Interviewer: The target is a PD-(D/E)XK nuclease domain-containing protein, with this sequence: MSSGSRANLSGKTAEHILACILKHHGFVVKPQYIAGRSIYDCELKIDLFVEGIPAFPKGLAVESKWQDVKGSVDEKLPYLVTNIKSIYPFPAVIVIHGGGTRPGAIRWLKSQVDQDKLIAVLSLEEFVSWVTRKLTLAA

The starting minibinder is: MAFRYTLNDGSTVDVDADILFDLYPGHGLEKWYRQYLKVKASGDKREARRFIRDFNREQAKLN

In silico complex, binder last:
């Protein structure tokens, strides 16, 4: 059932899981949050904007990127990172899941982590642990 | 009522239905939310199990 298990986690379902975990911990979660304009002057829509985290008084963006063998998230990652570092007025976390992202893209994405804007790159499994250990203890 | 999902490492995550439908009432889940309210109000455990099975089966098709 290994491939069948992953088939039950569509990109929308993965986003639902992230949002519900965050809400369960008592944070304010705003799906599909419109945060202004991107570097291409397009509407900047954030998958999940999270408020109520004491360590992040400006809020936290959580970007969910899902890929199976049919899509290519890899080509969109540099654009996302550029927007996070150039435009977002708050820190962001990227959650990568689905198993279709090339290892080189994951390595590059993790190389972009800093102390200010892109503060973590996590799998869905890592995110579950990360929320409990990092975000709730800061409360 | 919770929807259970198995992650790639074999662990499970329960998503509370009240939380899910509160966050996403109009994001393609409208008909499911209406049915959820009926099942919740009935208190019928058989209907709740049927709802969970049907919801999970249909969400899996979105892949």
């Amino acid at each position: 059932m290994s491939s069948g298990s992953r088939a039950n986690l569509s990109g929308k379902t993965a986003e639902h899981i992230l949002a519900c975990i965050l809400k369960h911990h008592g944070f304010v979660v705003k799906p599909q949050y419109i945060a202004g304009r991107s570097i291409y002057d397009c509407e900047l829509k954030i998958d999940l904007f999270v408020e109520g985290i004491p360590a992040f008084p400006k809020g936290l963006a959580v970007e969910s990127k899902w890929q199976d063998v049919k899509g290519s998230v890899d080509e969109k990652l540099p654009y996302l990172v550029t927007n996070i570092k150039s435009i977002y007025p708050f820190p962001a976390v990227i959650v990568i899941h689905g198993g279709g992202t090339r290892p080189g893209a994951i390595r590059w994405l993790k190389s972009q982590v800093d102390q200010d804007k892109l503060i973590a790159v996590l799998s869905l499994e890592e995110f579950v642990s990360w929320v409990t250990r990092k975000l709730t203890l800061a409360a | 009522m919770a929807f259970r999902y198995t992650l790639n490492d074999g662990s499970t995550v329960d998503v509370d239905a009240d939380i899910l439908f509160d966050l996403y009432p109009g994001h393609g889940l409208e008909k499911w939310y209406r049915q959820y309210l009926k099942v919740k109000a009935s208190g019928d455990k058989r209907e709740a199990r049927r709802f969970i099975r049907d919801f999970n089966r249909e969400q899996a098709k979105l892949n």

Designer: All structures and changes in binding here are predictions, not measurements.

Interviewer: The first trial puts glutamate in place of the binder's Ile19, which touches target Cys20 and Lys23, and valine in place of Leu23, which touches target Ala19, Lys23 and Val29. True or false: the variant is predicted to outperform the starting design.

Designer: True, and it becomes the parent sequence. Glu19 hydrogen-bonds to target His24, Val23 reaches target Pro31, and binder Asp22 gains a salt bridge with target Lys23. The new polar pairings probably help, though neither change is tested alone.

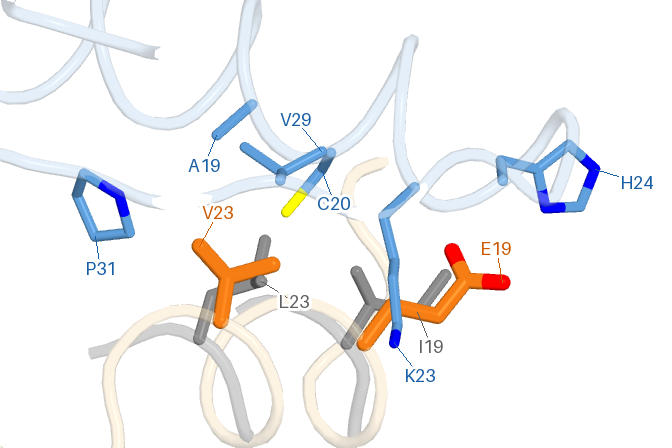
Glu19 and Val23 near target Lys23, His24 and Pro31, with old side chains gray, new ones orange and target residues blue. Each close-up shows one of several predicted models, with close polar atoms joined by dashes; the text follows the consensus of the predictions, so the two can differ.

Interviewer: Next, phenylalanine goes in place of both Tyr5, which lies against target Leu9, Thr13 and Ile17, and Asn8, which makes a backbone hydrogen bond with target Glu125. Is the binder predicted to become less sticky?

Designer: Yes, much less, with no reliable placement on the target. The lost hydroxyl or the bulky ring in the loop could be responsible.

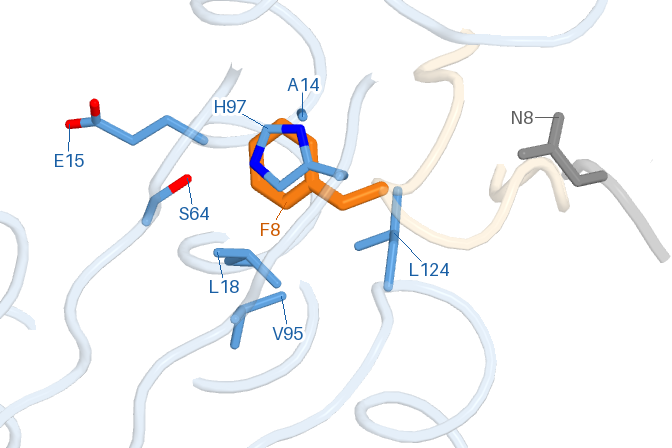
Phenylalanine in place of Asn8, overlaid on the parent pose near target Glu15, His97 and Leu124.

Interviewer: Now take alanine in place of Leu20, tyrosine in place of Asp22, histidine in place of Tyr24 and threonine in place of Gln59. On the target, Leu20 touches His16 and Cys20, Asp22 pairs with Lys23, Tyr24 hydrogen-bonds to Glu15, and Gln59 meets Ser10 and His16. Is this a stronger predicted binder?

Designer: No, far weaker, and its position is uncertain. Removing a salt bridge while shrinking two packing residues plausibly costs too much.

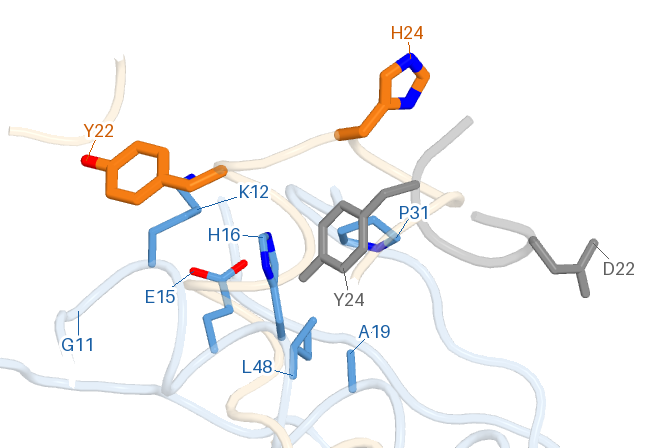
His24 and Tyr22 overlaid on the parent pose, with target Glu15, His16 and Pro31.

Interviewer: Consider methionine in place of Leu20, beside target His16 and Cys20, and isoleucine in place of Ala60, which grazes target Ser10 and Thr13. Sort the prediction: stronger, weaker or no change.

Designer: Much weaker, with no trustworthy complex. Both changes stay hydrophobic, so shape may matter here.

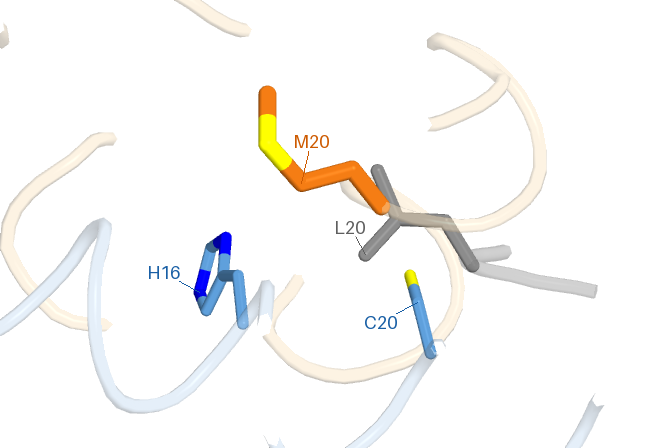
Methionine in place of Leu20, by target His16 and Cys20.

Interviewer: Methionine goes in place of Leu29, which brushes target His16, and arginine in place of Tyr33, which has no lasting target contact. True or false: this should outperform the parent sequence.

Designer: True, in the prediction, and both changes carry forward. Met29 settles against target His16, perhaps through its longer, flexible side chain. Arg33 stays off the target but could contribute indirectly.

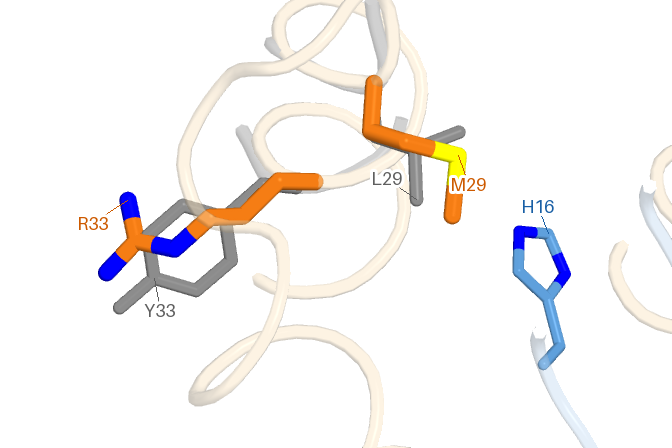
The Met29 and Arg33 changes, with target His16.

Interviewer: With glutamate in place of Asp14 and lysine in place of Pro25, both clear of the target, does predicted stickiness fall?

Designer: No, it is about equal, so the parent sequence stays. Neither new residue engages the target, which may explain the tie. Binder Phe55 gains contact with target His16, while Leu62 loses its backbone hydrogen bond with target Ser10.

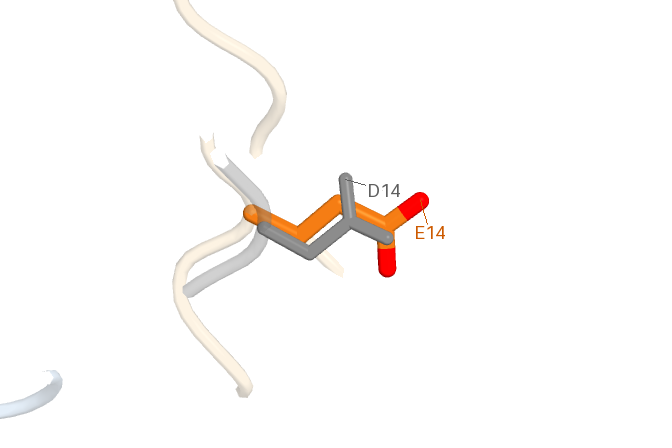
Glutamate in place of Asp14, with no target residue near enough to draw.

Interviewer: Try aspartate in place of Glu19, methionine in place of Leu20, isoleucine in place of Phe55 and lysine in place of Leu62. On the target, Glu19 bonds to His24, Leu20 and, lightly, Phe55 touch His16, and Leu62 meets Ser10 and Lys12. Is predicted binding stronger?

Designer: No, far weaker, without a dependable binding position. Aspartate may be too short to reach target His24, and Met20 appears in a second poor variant.

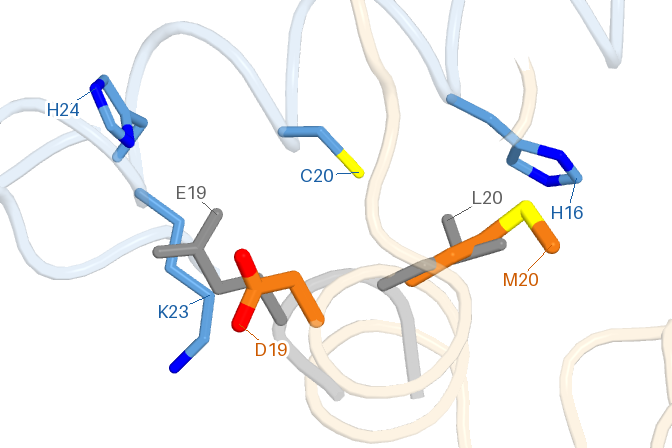
Asp19 and Met20, with target His16, Cys20, Lys23 and His24.

Interviewer: Next come proline in place of Arg4, leucine in place of Asp9, isoleucine in place of Leu20 and valine in place of Ala60. Asp9 sits by the like-charged target Glu125, Leu20 touches target His16 and Cys20, and the others only skim the target. Which predicted bin: stronger, weaker or unchanged?

Designer: Weaker by a wide margin, with no convincing placement. Proline may disrupt the first strand, and beta-branched residues may strain the helices, outweighing any relief from charge repulsion.

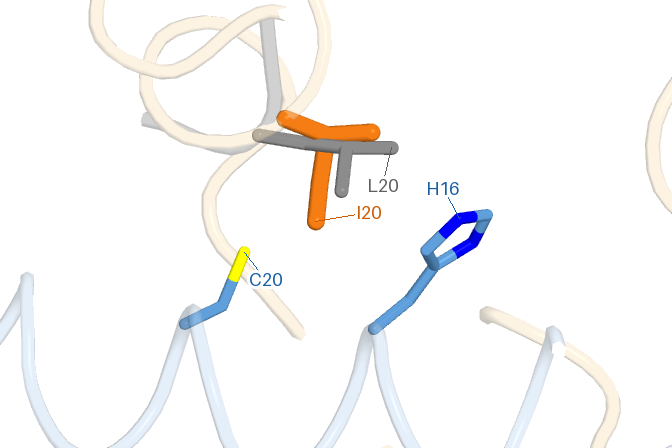
Isoleucine in place of Leu20, overlaid on the parent pose by target His16 and Cys20.

Interviewer: Take serine in place of Val15, glutamate in place of Leu20, threonine in place of Val23 and arginine in place of Leu62. The old residues touch target Ile17, Cys20, Val29 and Lys12, respectively, among others. True or false: predicted binding improves.

Designer: False, it falls sharply, and the binder finds no clear seat. Polar groups probably sit badly against the hydrophobic patch formed by target Ile17, Cys20 and Val29.

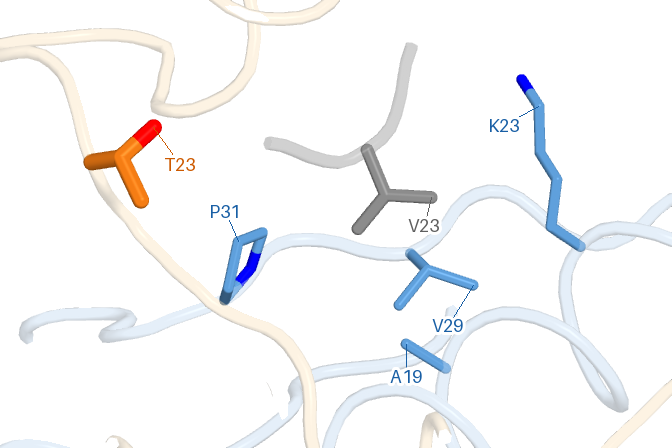
Threonine in place of Val23, overlaid on the parent pose near target Ala19, Lys23, Val29 and Pro31.

Interviewer: Leucine goes in place of both Thr6, which grazes target Ser2, and Glu19, which touches target Lys23 and hydrogen-bonds to His24. Is the binder expected to be less sticky?

Designer: Yes, far less. Leu19 keeps both neighbors but cannot make the hydrogen bond, suggesting that packing alone is insufficient there. Leu6 has no lasting target contact, and binder Val13 loses touch with target Ile17.

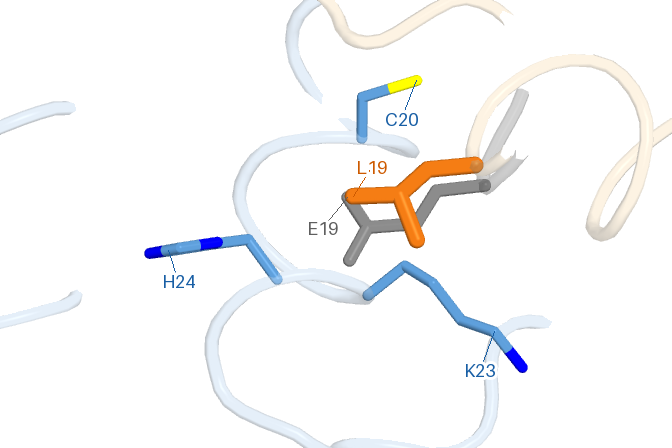
Leucine in place of Glu19, by target Cys20, Lys23 and His24.

Interviewer: What about leucine in place of Val23, which touches target Lys23, Val29 and Pro31, and glutamate in place of His27, which touches target Pro31 and hydrogen-bonds to Gln32? Is that a stronger predicted binder?

Designer: No, weaker. Leu23 adds contacts with target Ala19 and Cys20, but Glu27 leaves the target, and binder Gln59 and Leu62 lose contacts too. Those losses may outweigh the extra packing.

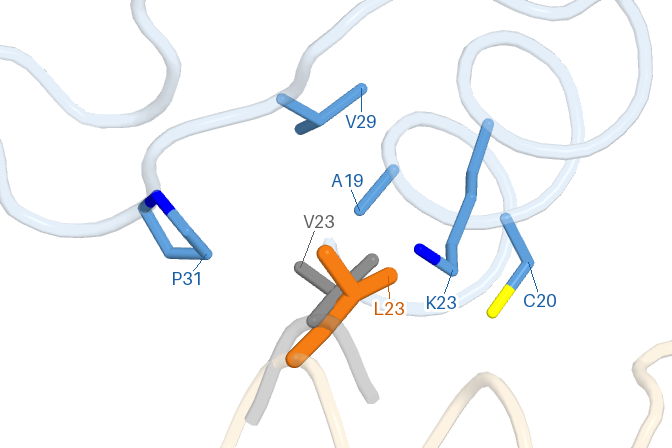
Leucine in place of Val23, among target Ala19, Cys20, Lys23, Val29 and Pro31.

Interviewer: Now proline goes in place of Tyr5, glycine in place of Asn8, leucine in place of Phe55 and tyrosine in place of Leu62. The old residues meet target Ile17, Glu125, His16 (faintly) and Lys12, respectively. Sort the prediction: stronger, weaker or no change.

Designer: Much weaker, with the docking unresolved. Proline removes an aromatic contact and a backbone hydrogen-bond donor, while glycine may loosen the nearby loop.

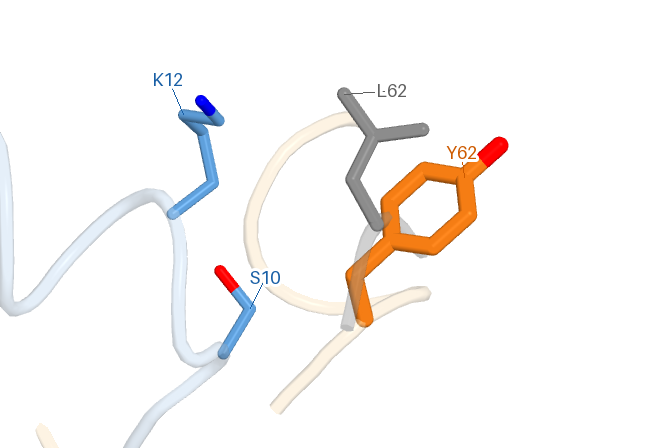
Tyrosine in place of Leu62, overlaid on the parent pose by target Ser10 and Lys12.

Interviewer: Consider asparagine in place of Leu7, which rests on target Leu124 and Glu125, and glutamine in place of Glu19, the partner of target His24. True or false: this is predicted to beat the parent sequence.

Designer: False, it falls far behind and has no credible placement. Asparagine gives up a hydrophobic contact. Glutamine can still hydrogen-bond but lacks a negative charge, which may matter beside target Lys23.

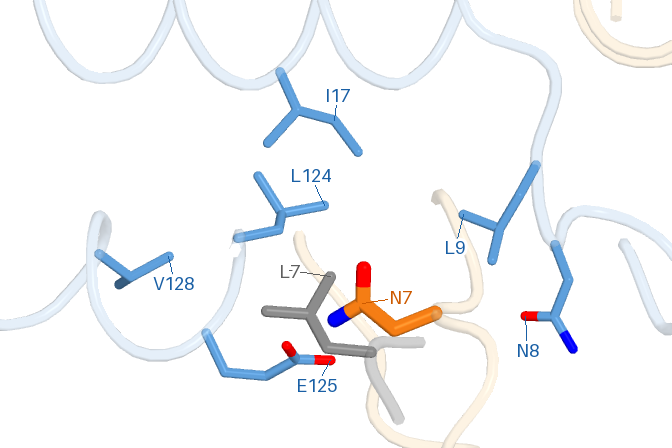
Asparagine in place of Leu7, overlaid on the parent pose near target Ile17, Leu124 and Glu125.

Interviewer: Leucine goes in place of Asn8, with its backbone bond to target Glu125, and tyrosine in place of Asn63, which skims target Ser10, Gly11 and Trp66. Does predicted stickiness drop?

Designer: Yes, steeply, and the arrangement is uncertain. Asparagine may support a loop shape that leucine disfavors, though Tyr63 could also be at fault.

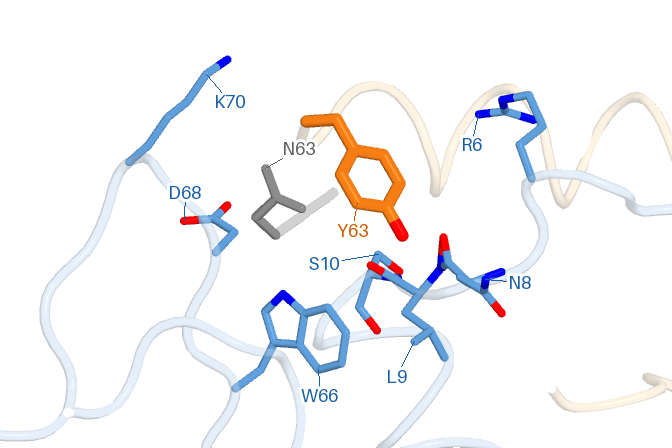
Tyrosine in place of Asn63, overlaid on the parent pose near target Ser10 and Trp66.

Interviewer: Take isoleucine in place of Tyr5, lysine in place of Asn8, asparagine in place of Gln59 and tyrosine in place of Leu62. The first two meet target Ile17 and Glu125, respectively, and the others make backbone hydrogen bonds with target Ser10. Is predicted binding stronger?

Designer: No, far weaker, with no well-defined complex. A positive charge near target Glu125 does not rescue this combination. Every variant replacing Asn8 has fared badly, although always alongside other changes.

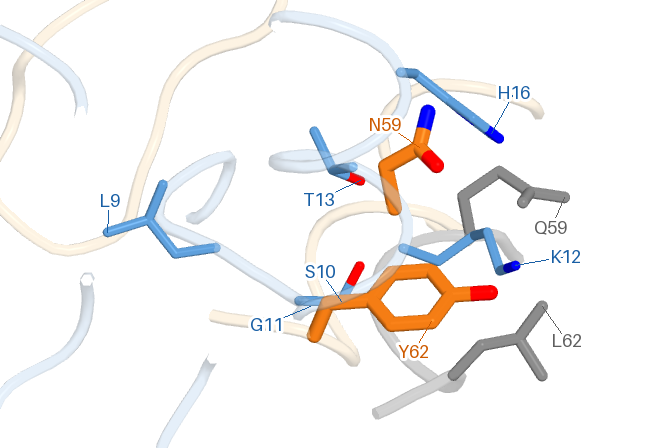
Tyr62 and Asn59 overlaid on the parent pose, near target Ser10, Lys12 and His16.

Interviewer: Now try tyrosine in place of Asp16, lysine in place of Pro25, alanine in place of Arg34 and proline in place of Leu62. Asp16 grazes target Cys20, Leu62 meets target Ser10 and Lys12, and the others stay clear. Is the predicted bin stronger, weaker or unchanged?

Designer: Stronger, and all four changes carry forward. Tyr16 lies against target His24, and binder Phe55 closes on target His16. Lys25, Ala34 and Pro62 make no lasting target contact, so Leu62's contacts seem dispensable. The aromatic packing may explain the gain, but no change is isolated.

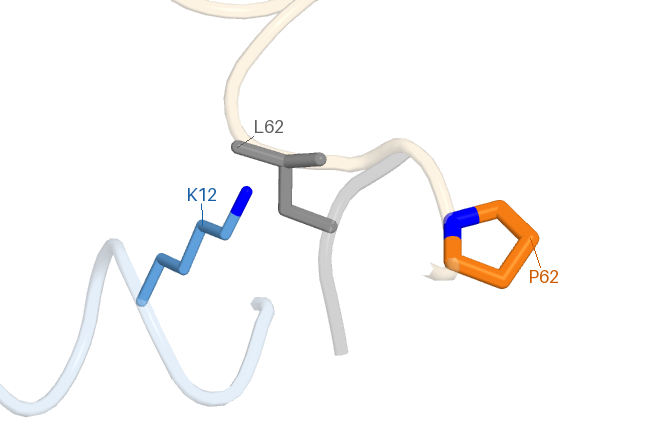
Proline in place of Leu62, with target Lys12.

Interviewer: Which design is best overall?

Designer: That one, predicted to bind far better than the start, with a confidently modelled interface: MAFRYTLNDGSTVDVYADELFDVYKGHGMEKWRAQYLKVKASGDKREARRFIRDFNREQAKPN

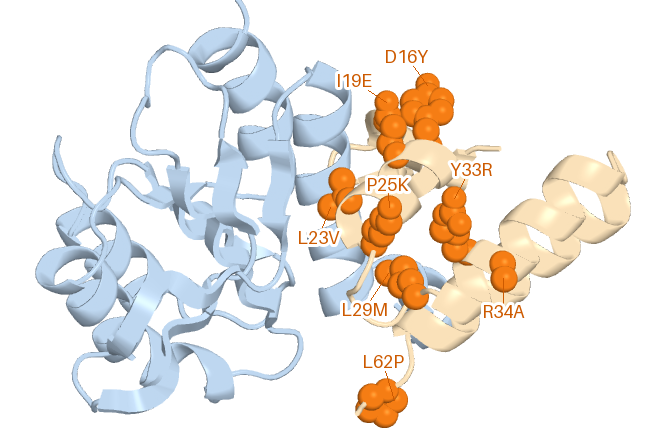
The final complex, with the target pale blue, the binder pale orange and changed side chains as orange spheres.

Interviewer: What does this target want from a binder?

Designer: The predictions favor hydrophobic coverage of the target helix bearing Ile17, Cys20 and Ile21, supplied by binder Tyr5, Val13, Val15 and Leu20. Binder Leu7 covers target Leu124, and a compact Val23 meets target Val29 and Pro31. Target His16 is surrounded by the binder's Leu20, Tyr24, Met29, Phe55 and Gln59.

Around that core, they favor acidic Glu19 and Asp22 facing target His24 and Lys23, aromatic Tyr16 against target His24, Tyr24 bonding to target Glu15, His27 by target Pro31, and Asn8 beside target Glu125.

They disfavor polar replacements in the hydrophobic patch, proline in the first strand, and variants that replace Tyr5, Asn8, Glu19 or Leu20, even conservatively. Because changes always come in groups, each single-position preference remains an inference.